# Exploring an antibody interface with a DUF1922 protein

The target, a DUF1922 domain-containing protein from a Candidatus Bathyarchaeota archaeon: MVSNRRRGFIIVRCPYCSNLSIAKISYRSRSCSFCGRRFTISQATIVKYADDARMASEIVRSLKKRLRV

The starting antibody Fv: VH: QVQLQQSGAELMKPGASVKISCKATGYTFTDYYMEWVKQRPGHGLEWIGEIDPDDGDTHYNEKFKGKATFTADKSSNTAYMQLSSLTSEDSAVYYCARHRPYGFPLTFYWGQGTSVTVSS VL: DIKMTQSPSSMYASLGERVTITCKASQDIYNNLNWFQQKPGKSPKTLIYRASNLKDGVPSRFSGSGSGQDYSLTISSLEYEDMGIYYCLQLLKYPRTFGSGTKLEIK

The two are predicted to dock like this:
């Protein structure tokens, strides 16, 4: 069993603005939540895995707090 | 001033385990990922993996799964890497480096390195 | 894994010379590339992040360029303090992978 959590959702870094976006693992592409530009998941760095949407939202909030410092 | 202070040099025998520490000062320890990197003499740099000290989440290079284990102690602002079942192939300088894989800047800040020598 | 092919492996150059070091990735890495300098006996230092962004405190004679699979680090006018080994690192995919390094020596 792989130690990484790969179920459901991922938090990715937008390849254009470096801000965070949430995607389902099944997505091929999405629009950045911050800059609006569309990117494929294959061009984005994965920052964390999340089991479900609620966990993904909590993780993004936590990661965004780190940017303020 | 950001500083990553690593533990001192280790002289080890084959089959033993060693634990390298990386103490962070000058920034909030849980705000950044900690990277671990191997450098053998005369060879390049090789990424071992990373840990998020905030929640303990890890990513390992497949080549080092079973060899390296990362932990982080928030109370002491210290990250650790344990290397098990040492062989001469594990003789190297090991670096910790602070990194954040999102936002700006996307840079590394490096510790001073820890030399591990495994006599065979 | 993304393979980083760095060249040259070593080089000699004169003071004041323009120096260029290259890294080629085995696939598009979308500018997710950092450059590092390592002086003898020292830990690496970041020079460039995201292919072309100069880290604060790094001399302006250093610059990074490239896109897709092909990236370069340029030193516009070589100085004695620039001797060392230079590495690229791709940060797009796990595992993160370094180039093999370029040893730069000054005559």
């Amino acid at each position: 069993m792989v130690s990484n959590r790969r179920r459901g959702f991922i938090i990715v870094r937008c390849p254009y603005c470096s801000n965070l976006s949430i995607a389902k693992i099944s997505y091929r592409s999405r629009s950045c939540s911050f800059c609006g530009r569309r990117f494929t998941i294959s061009q984005a760095t994965i920052v964390k895995y999340a089991d479900d949407a609620r966990m993904a939202s909590e993780i993004v909030r936590s990661l965004k707090k780190r940017l303020r410092v | 001033q950001v500083q990553l202070q690593q533990s001192g040099a280790e002289l080890m025998k084959p089959g033993a385990s060693v634990k390298i520490s990386c103490k962070a000062t000058g920034y909030t320890f849980t705000d950044y990922y900690m990277e671990w990197v191997k450098q053998r003499p005369g060879h390049g740099l090789e990424w071992i993996g990373e840990i998020d000290p905030d929640d303990g989440d890890t990513h390992y290079n497949e080549k080092f799964k079973g060899k390296a284990t990362f932990t982080a102690d928030k109370s002491s602002n210290t990250a650790y890497m344990q290397l098990s079942s040492l062989t001469s192939e594990d003789s190297a300088v090991y670096y910790c480096a602070r990194h954040r894989p999102y936002g700006f800047p996307l840079t590394f800040y490096w510790g001073q390195g820890t030399s591990v020598t495994v006599s065979s | 894994d993304i393979k980083m092919t760095q060249s040259p492996s070593s080089m000699y150059a004169s003071l004041g010379e323009r120096v260029t070091i290259t890294c080629k990735a085995s696939q598009d890495i979308y500018n997710n590339l950092n450059w590092f300098q390592q002086k003898p006996g020292k830990s690496p230092k970041t020079l460039i992040y995201r292919a072309s962004n100069l880290k604060d405190g790094v001399p302006s004679r250093f610059s990074g360029s490239g896109s897709g699979q092909d990236y370069s680090l340029t030193i516009s006018s070589l100085e004695y303090e620039d001797m060392g080994i230079y590495y690229c690192l791709q940060l797009l995919k796990y595992p993160r992978t370094f180039g093999s390094g370029t040893k730069l020596e000054i005559k």

The site spans target strands (R13, S18, L20 and T45 to K48), loops (P15 to C17 and S42 to A44) and a helical patch (S62, L63, R66 and L67). Numbering runs sequentially along each chain. All structures and binding effects described here are inferred by computation, not observed in experiments.

## Heavy-chain P101R

What happens when arginine replaces proline at position 101 of CDR-H3?

Prediction: P101R is predicted to weaken binding greatly compared with the starting design. Heavy-chain P101 hydrogen-bonds to target R13 through its backbone. Arginine may loosen the loop and bring like charges together, but the new complex is too uncertain to show this.

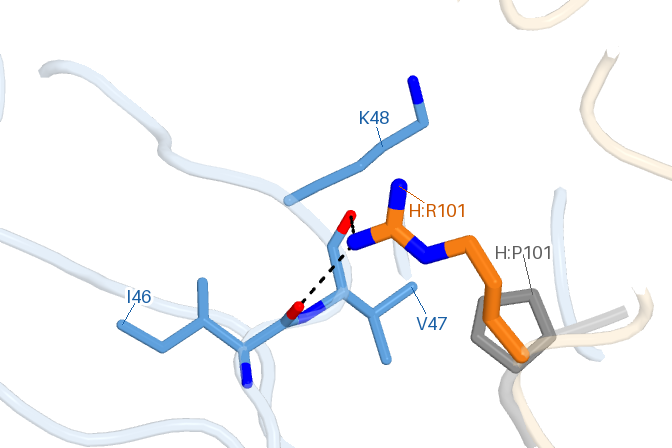
Heavy-chain P101R, with the old side chain in gray, the new one in orange and target I46, V47 and K48 in blue. The close-ups each come from a single predicted structure, whose polar contacts are dashed; the discussion ignores those that don't recur across predictions.

## Heavy-chain R100E

How does reversing the neighboring charge affect the starting design?

Prediction: R100E is predicted to weaken binding. Heavy-chain R100 rests against target L67, and the glutamate version cannot be placed reliably. Arginine's long hydrocarbon stem may offer the leucine a surface that the shorter glutamate cannot.

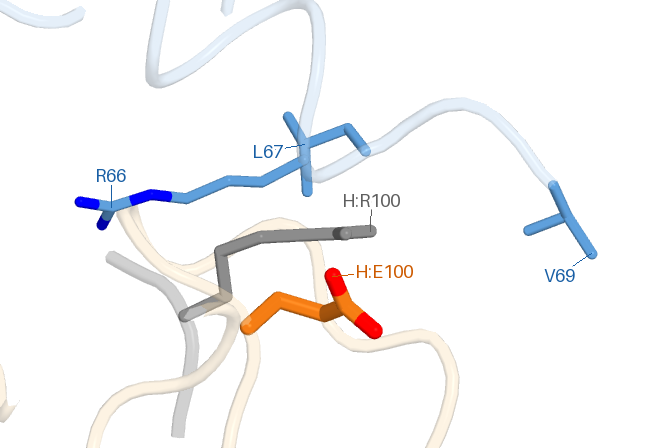
Heavy-chain R100E with target R66, L67 and V69.

## Heavy-chain P101G

What if heavy-chain P101 becomes glycine?

Prediction: This substitution is predicted to weaken binding sharply, so the starting design stays. No dependable structure shows whether the backbone bond to target R13 survives. Since tiny glycine and bulky arginine both fare badly, a plausible shared cause is losing proline's restraint on the loop.

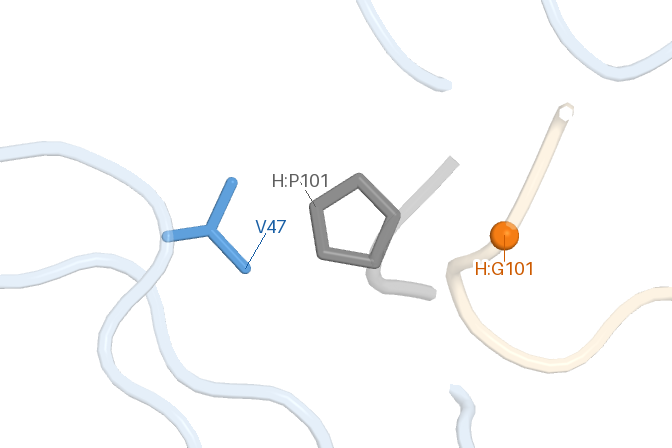
Heavy-chain P101G beside target V47.

## Heavy-chain Y33W and D57E

What comes of a larger ring in CDR-H1 and a longer acid in CDR-H2?

Prediction: Together, Y33W and D57E are predicted to strengthen binding, giving the best design so far. Heavy-chain Y33 hydrogen-bonds to the backbone of target V47, whereas tryptophan lays its broad ring against target V47, K48, L63 and R66. Heavy-chain E57 keeps the salt bridge to target K48.

Elsewhere, light-chain Y30 gains contacts with target P15 and Y16 and a hydrogen bond to Q43. Heavy-chain Y102 and L106 lose their packing against target V47 and R13, respectively, and light-chain R50 loses its bond to target P15. This design alone cannot apportion the credit.

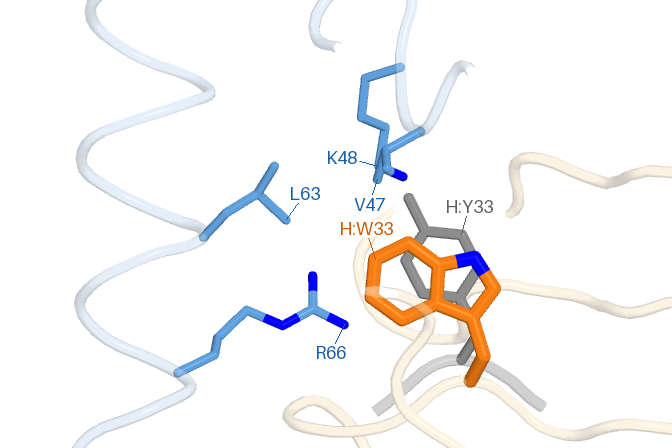
Heavy-chain Y33W among target V47, K48, L63 and R66.

## Heavy-chain P101G and Y102L

How does the best design so far respond to glycine and leucine in CDR-H3?

Prediction: P101G with Y102L is predicted to weaken binding severely and is dropped. Heavy-chain P101 only grazes target R13 and V47 here, but Y102 nestles among target R13, L20, L63 and L67 and hydrogen-bonds to the L63 backbone. Leucine lacks its ring and hydroxyl. However, the new arrangement is unresolved, and P101G is damaging by itself in the starting design, so leucine's share is unknown.

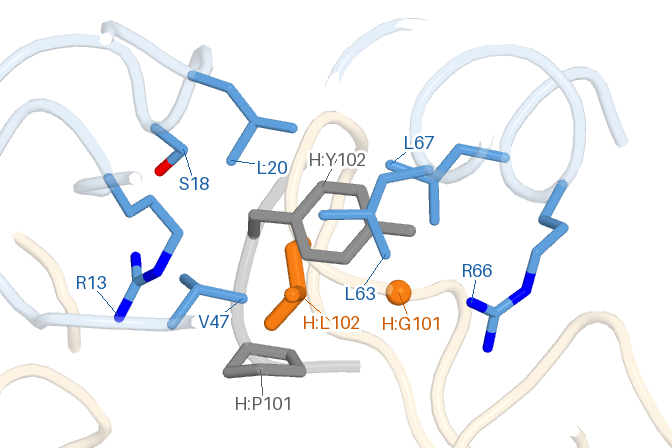
Heavy-chain Y102L and P101G with target R13, S18, L20, V47, L63, R66 and L67.

## Heavy-chain E57D

What does returning position 57 to aspartate do?

Prediction: E57D is predicted to strengthen binding and is kept. Either acid forms a salt bridge with target K48, so the contacts do not explain the preference. The best design so far now differs from the start only by heavy-chain Y33W, which isolates tryptophan as beneficial, probably through its added packing.

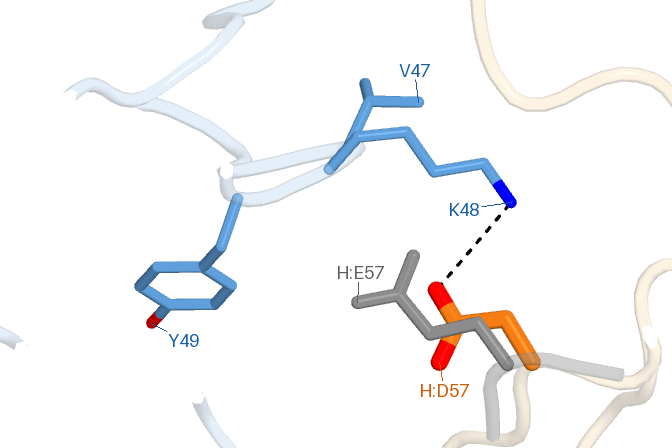
Heavy-chain E57D near target V47, K48 and Y49.

## Heavy-chain D52T

What if neutral threonine takes the place of heavy-chain D52?

Prediction: D52T is predicted to weaken binding greatly and is set aside. The aspartate forms salt bridges with target K48 and R66. Threonine has no charge to pair with them, a likely reason for the loss, though its own contacts cannot be established.

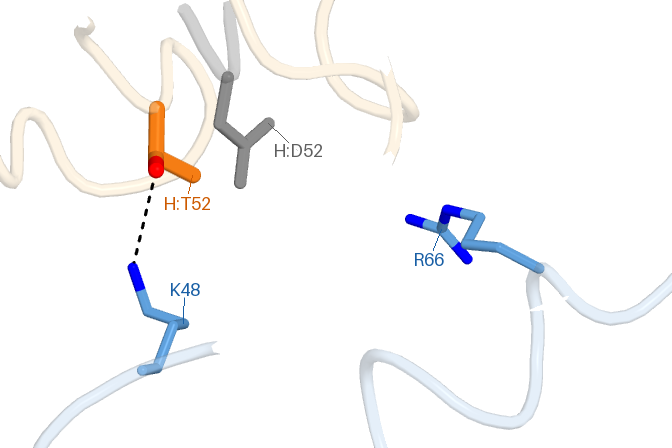
Heavy-chain D52T with target K48 and R66.

## Heavy-chain W33H and light-chain K93F

How does a smaller ring in CDR-H1 combine with a new ring in CDR-L3?

Prediction: W33H and K93F together are predicted to weaken binding substantially, and neither is kept. Heavy-chain W33 lies against target V47 and K48, while histidine merely brushes target R66. Light-chain K93 gives up a hydrogen bond to the target S42 backbone, with phenylalanine leaning on target A44 instead. Light-chain L92 and Y94 also lose their hold on target T45. Either substitution, or both, could be responsible.

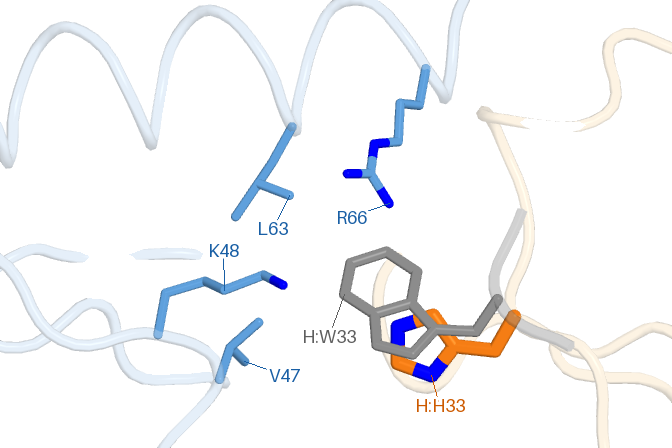
Heavy-chain W33H with target V47, K48, L63 and R66.

## Heavy-chain D52A

What follows from trimming heavy-chain D52 to alanine?

Prediction: Like threonine, alanine is predicted to weaken binding greatly, so aspartate stays. The modelled complex is unreliable, but a methyl group cannot replace salt bridges to target K48 and R66. Missing charge would account for both results.

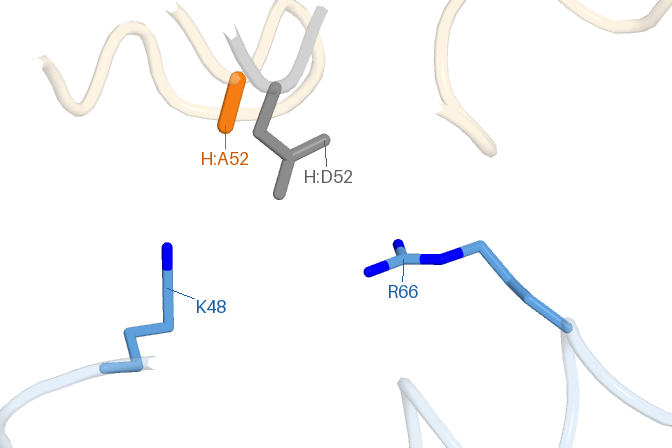
Heavy-chain D52A beside target K48 and R66.

## Light-chain L92I

Does moving a side-chain branch in CDR-L3 matter?

Prediction: L92I is predicted to leave binding about the same and is not adopted. Leucine and isoleucine both sit against target P15 and hydrogen-bond through their backbone to target T45, consistent with their similar size and chemistry.

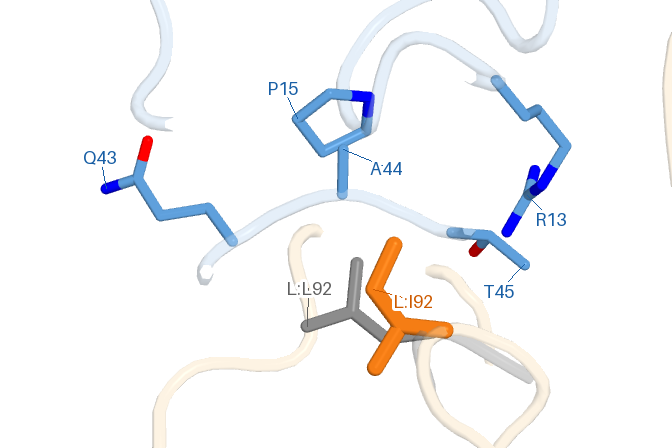
Light-chain L92I with target R13, P15, Q43, A44 and T45.

## Heavy-chain D52V and light-chain L92S

What results from valine in CDR-H2 alongside serine in CDR-L3?

Prediction: D52V with L92S is predicted to weaken binding sharply, and the pair is discarded. No trustworthy arrangement emerges. Valine cannot reproduce aspartate's salt bridges to target K48 and R66, and serine offers target P15 less nonpolar surface than leucine. The other heavy-chain D52 substitutions suggest that charge loss could suffice, leaving serine's effect unknown.

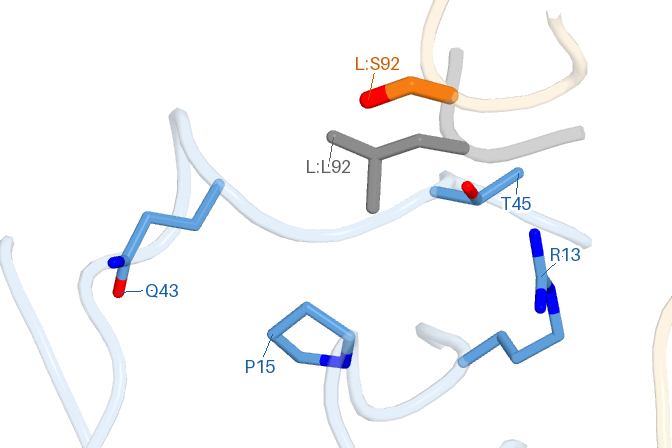
Light-chain L92S with target R13, P15, Q43 and T45.

## Light-chain R96W

What happens when tryptophan replaces this CDR-L3 arginine?

Prediction: R96W is predicted to strengthen binding and joins the best design so far. Arginine makes no consistent target contact, and tryptophan only skims target T45, so direct contacts explain little. Removing positive charge near a basic target might help, as might better support for the surrounding loops.

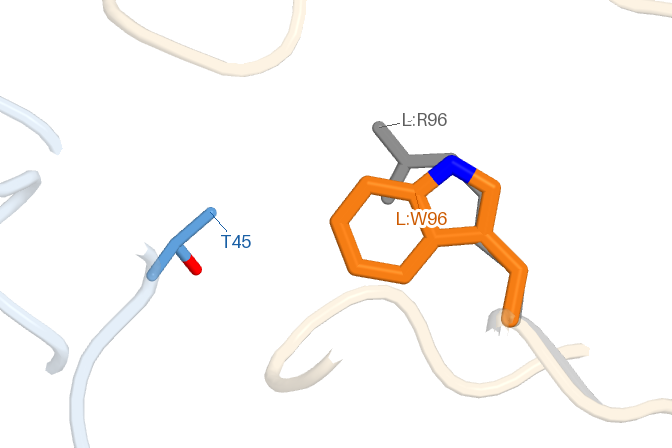
Light-chain R96W near target T45.

## Light-chain R50N and L92R

What is the effect of removing an arginine from CDR-L2 and adding one to CDR-L3?

Prediction: With R50N and L92R, binding is predicted to stay roughly level, and neither is carried forward. Light-chain R50 hydrogen-bonds to target S18 and the Y16 backbone, while asparagine finds no lasting partner on the target. Light-chain N32 also loses its bond to target P15. Meanwhile, light-chain R92 keeps the backbone bond to target T45 and trades packing at target P15 for Q43 and A44, adding a hydrogen bond to the Q43 backbone. Gains and losses may cancel.

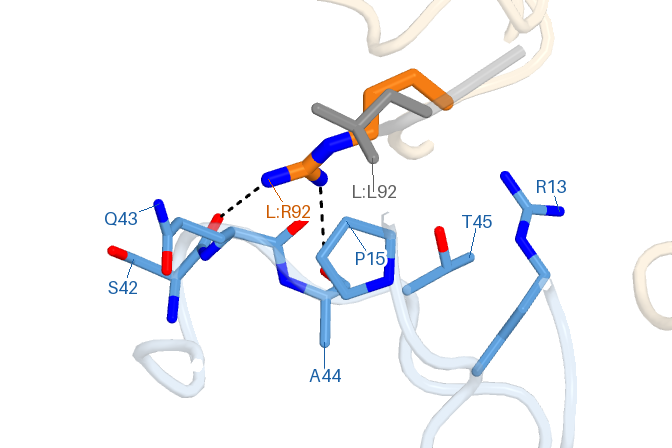
Light-chain L92R with target R13, P15, S42, Q43, A44 and T45.

## Light-chain Y94H

How does histidine compare with tyrosine at position 94?

Prediction: Y94H is predicted to make little difference to binding, so tyrosine remains. Its packing against target T45 gives way to a faint contact between histidine and target I46. New packing by heavy-chain D54 against target R66, and by light-chain L92 against target Q43, may compensate.

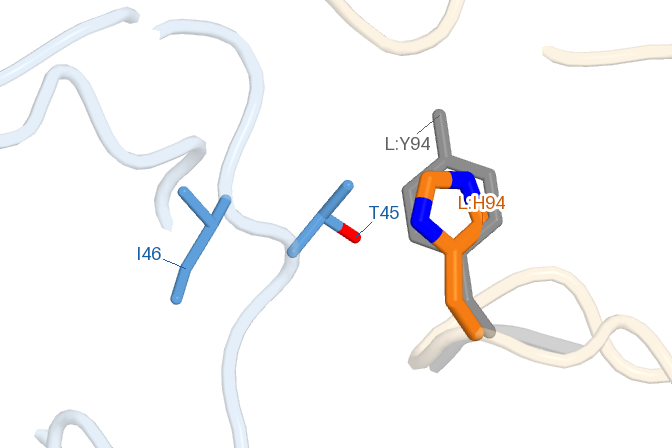
Light-chain Y94H beside target T45 and I46.

## Heavy-chain T30Q and light-chain N32E

What do glutamine in CDR-H1 and glutamate in CDR-L1 do together?

Prediction: T30Q with N32E is predicted to weaken binding and is not retained. Heavy-chain position 30 keeps its backbone bond to target R66. Light-chain position 32 exchanges hydrogen bonds to target R13 and the P15 backbone for a salt bridge with R13. Light-chain W96 settles against target T45, but light-chain R50 loses its bonds to target Y16 and S18. The salt bridge may not repay the disrupted network, though neither substitution is tested alone.

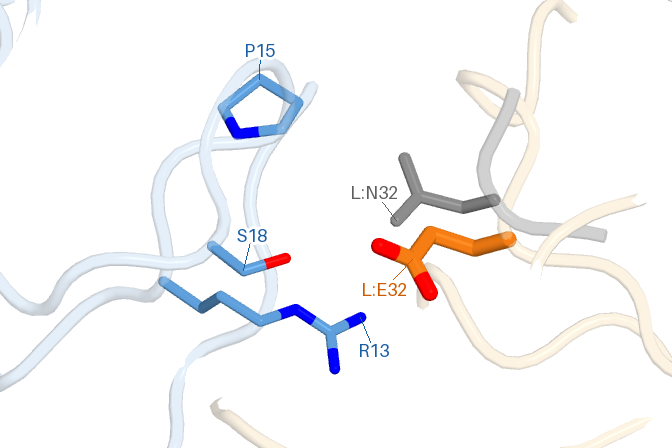
Light-chain N32E with target R13, P15 and S18.

## Heavy-chain Y33W with light-chain R96W

The best design overall carries these two substitutions. They are predicted to strengthen binding greatly over the start, and the interface is modelled with confidence.

Its sequence: VH: QVQLQQSGAELMKPGASVKISCKATGYTFTDYWMEWVKQRPGHGLEWIGEIDPDDGDTHYNEKFKGKATFTADKSSNTAYMQLSSLTSEDSAVYYCARHRPYGFPLTFYWGQGTSVTVSS VL: DIKMTQSPSSMYASLGERVTITCKASQDIYNNLNWFQQKPGKSPKTLIYRASNLKDGVPSRFSGSGSGQDYSLTISSLEYEDMGIYYCLQLLKYPWTFGSGTKLEIK

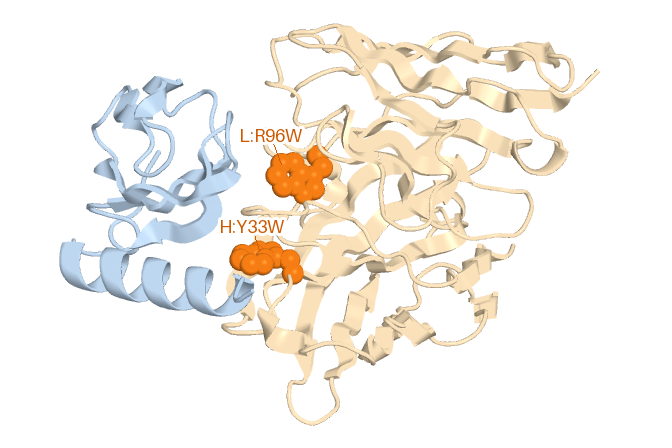
The whole complex, with the target in pale blue, the binder in pale orange, and heavy-chain W33 and light-chain W96 as orange spheres.

## What this target wants from a binder

The predictions favor an acidic CDR-H2 facing target K48 and R66. Heavy-chain D52 tolerates none of the neutral replacements tried, D54 and D55 add salt bridges, and position 57 does better with aspartate than glutamate. Nearby, they favor tryptophan at heavy-chain 33, spanning target strand and helix. In CDR-H3, they support keeping heavy-chain R100 against target L67, a rigid P101 and probably the aromatic Y102, which is never changed alone.

On the light chain, the predictions favor tryptophan over arginine at 96, and accept isoleucine at 92 or histidine at 94. Light-chain N32, R50 and K93 supply hydrogen bonds to the target's loops, although their individual value is untested.

The clearest things to avoid are neutralizing heavy-chain D52, replacing heavy-chain P101, and assuming that more acids will suit a basic target: both designs that add negative charge through a new glutamate are predicted to weaken binding.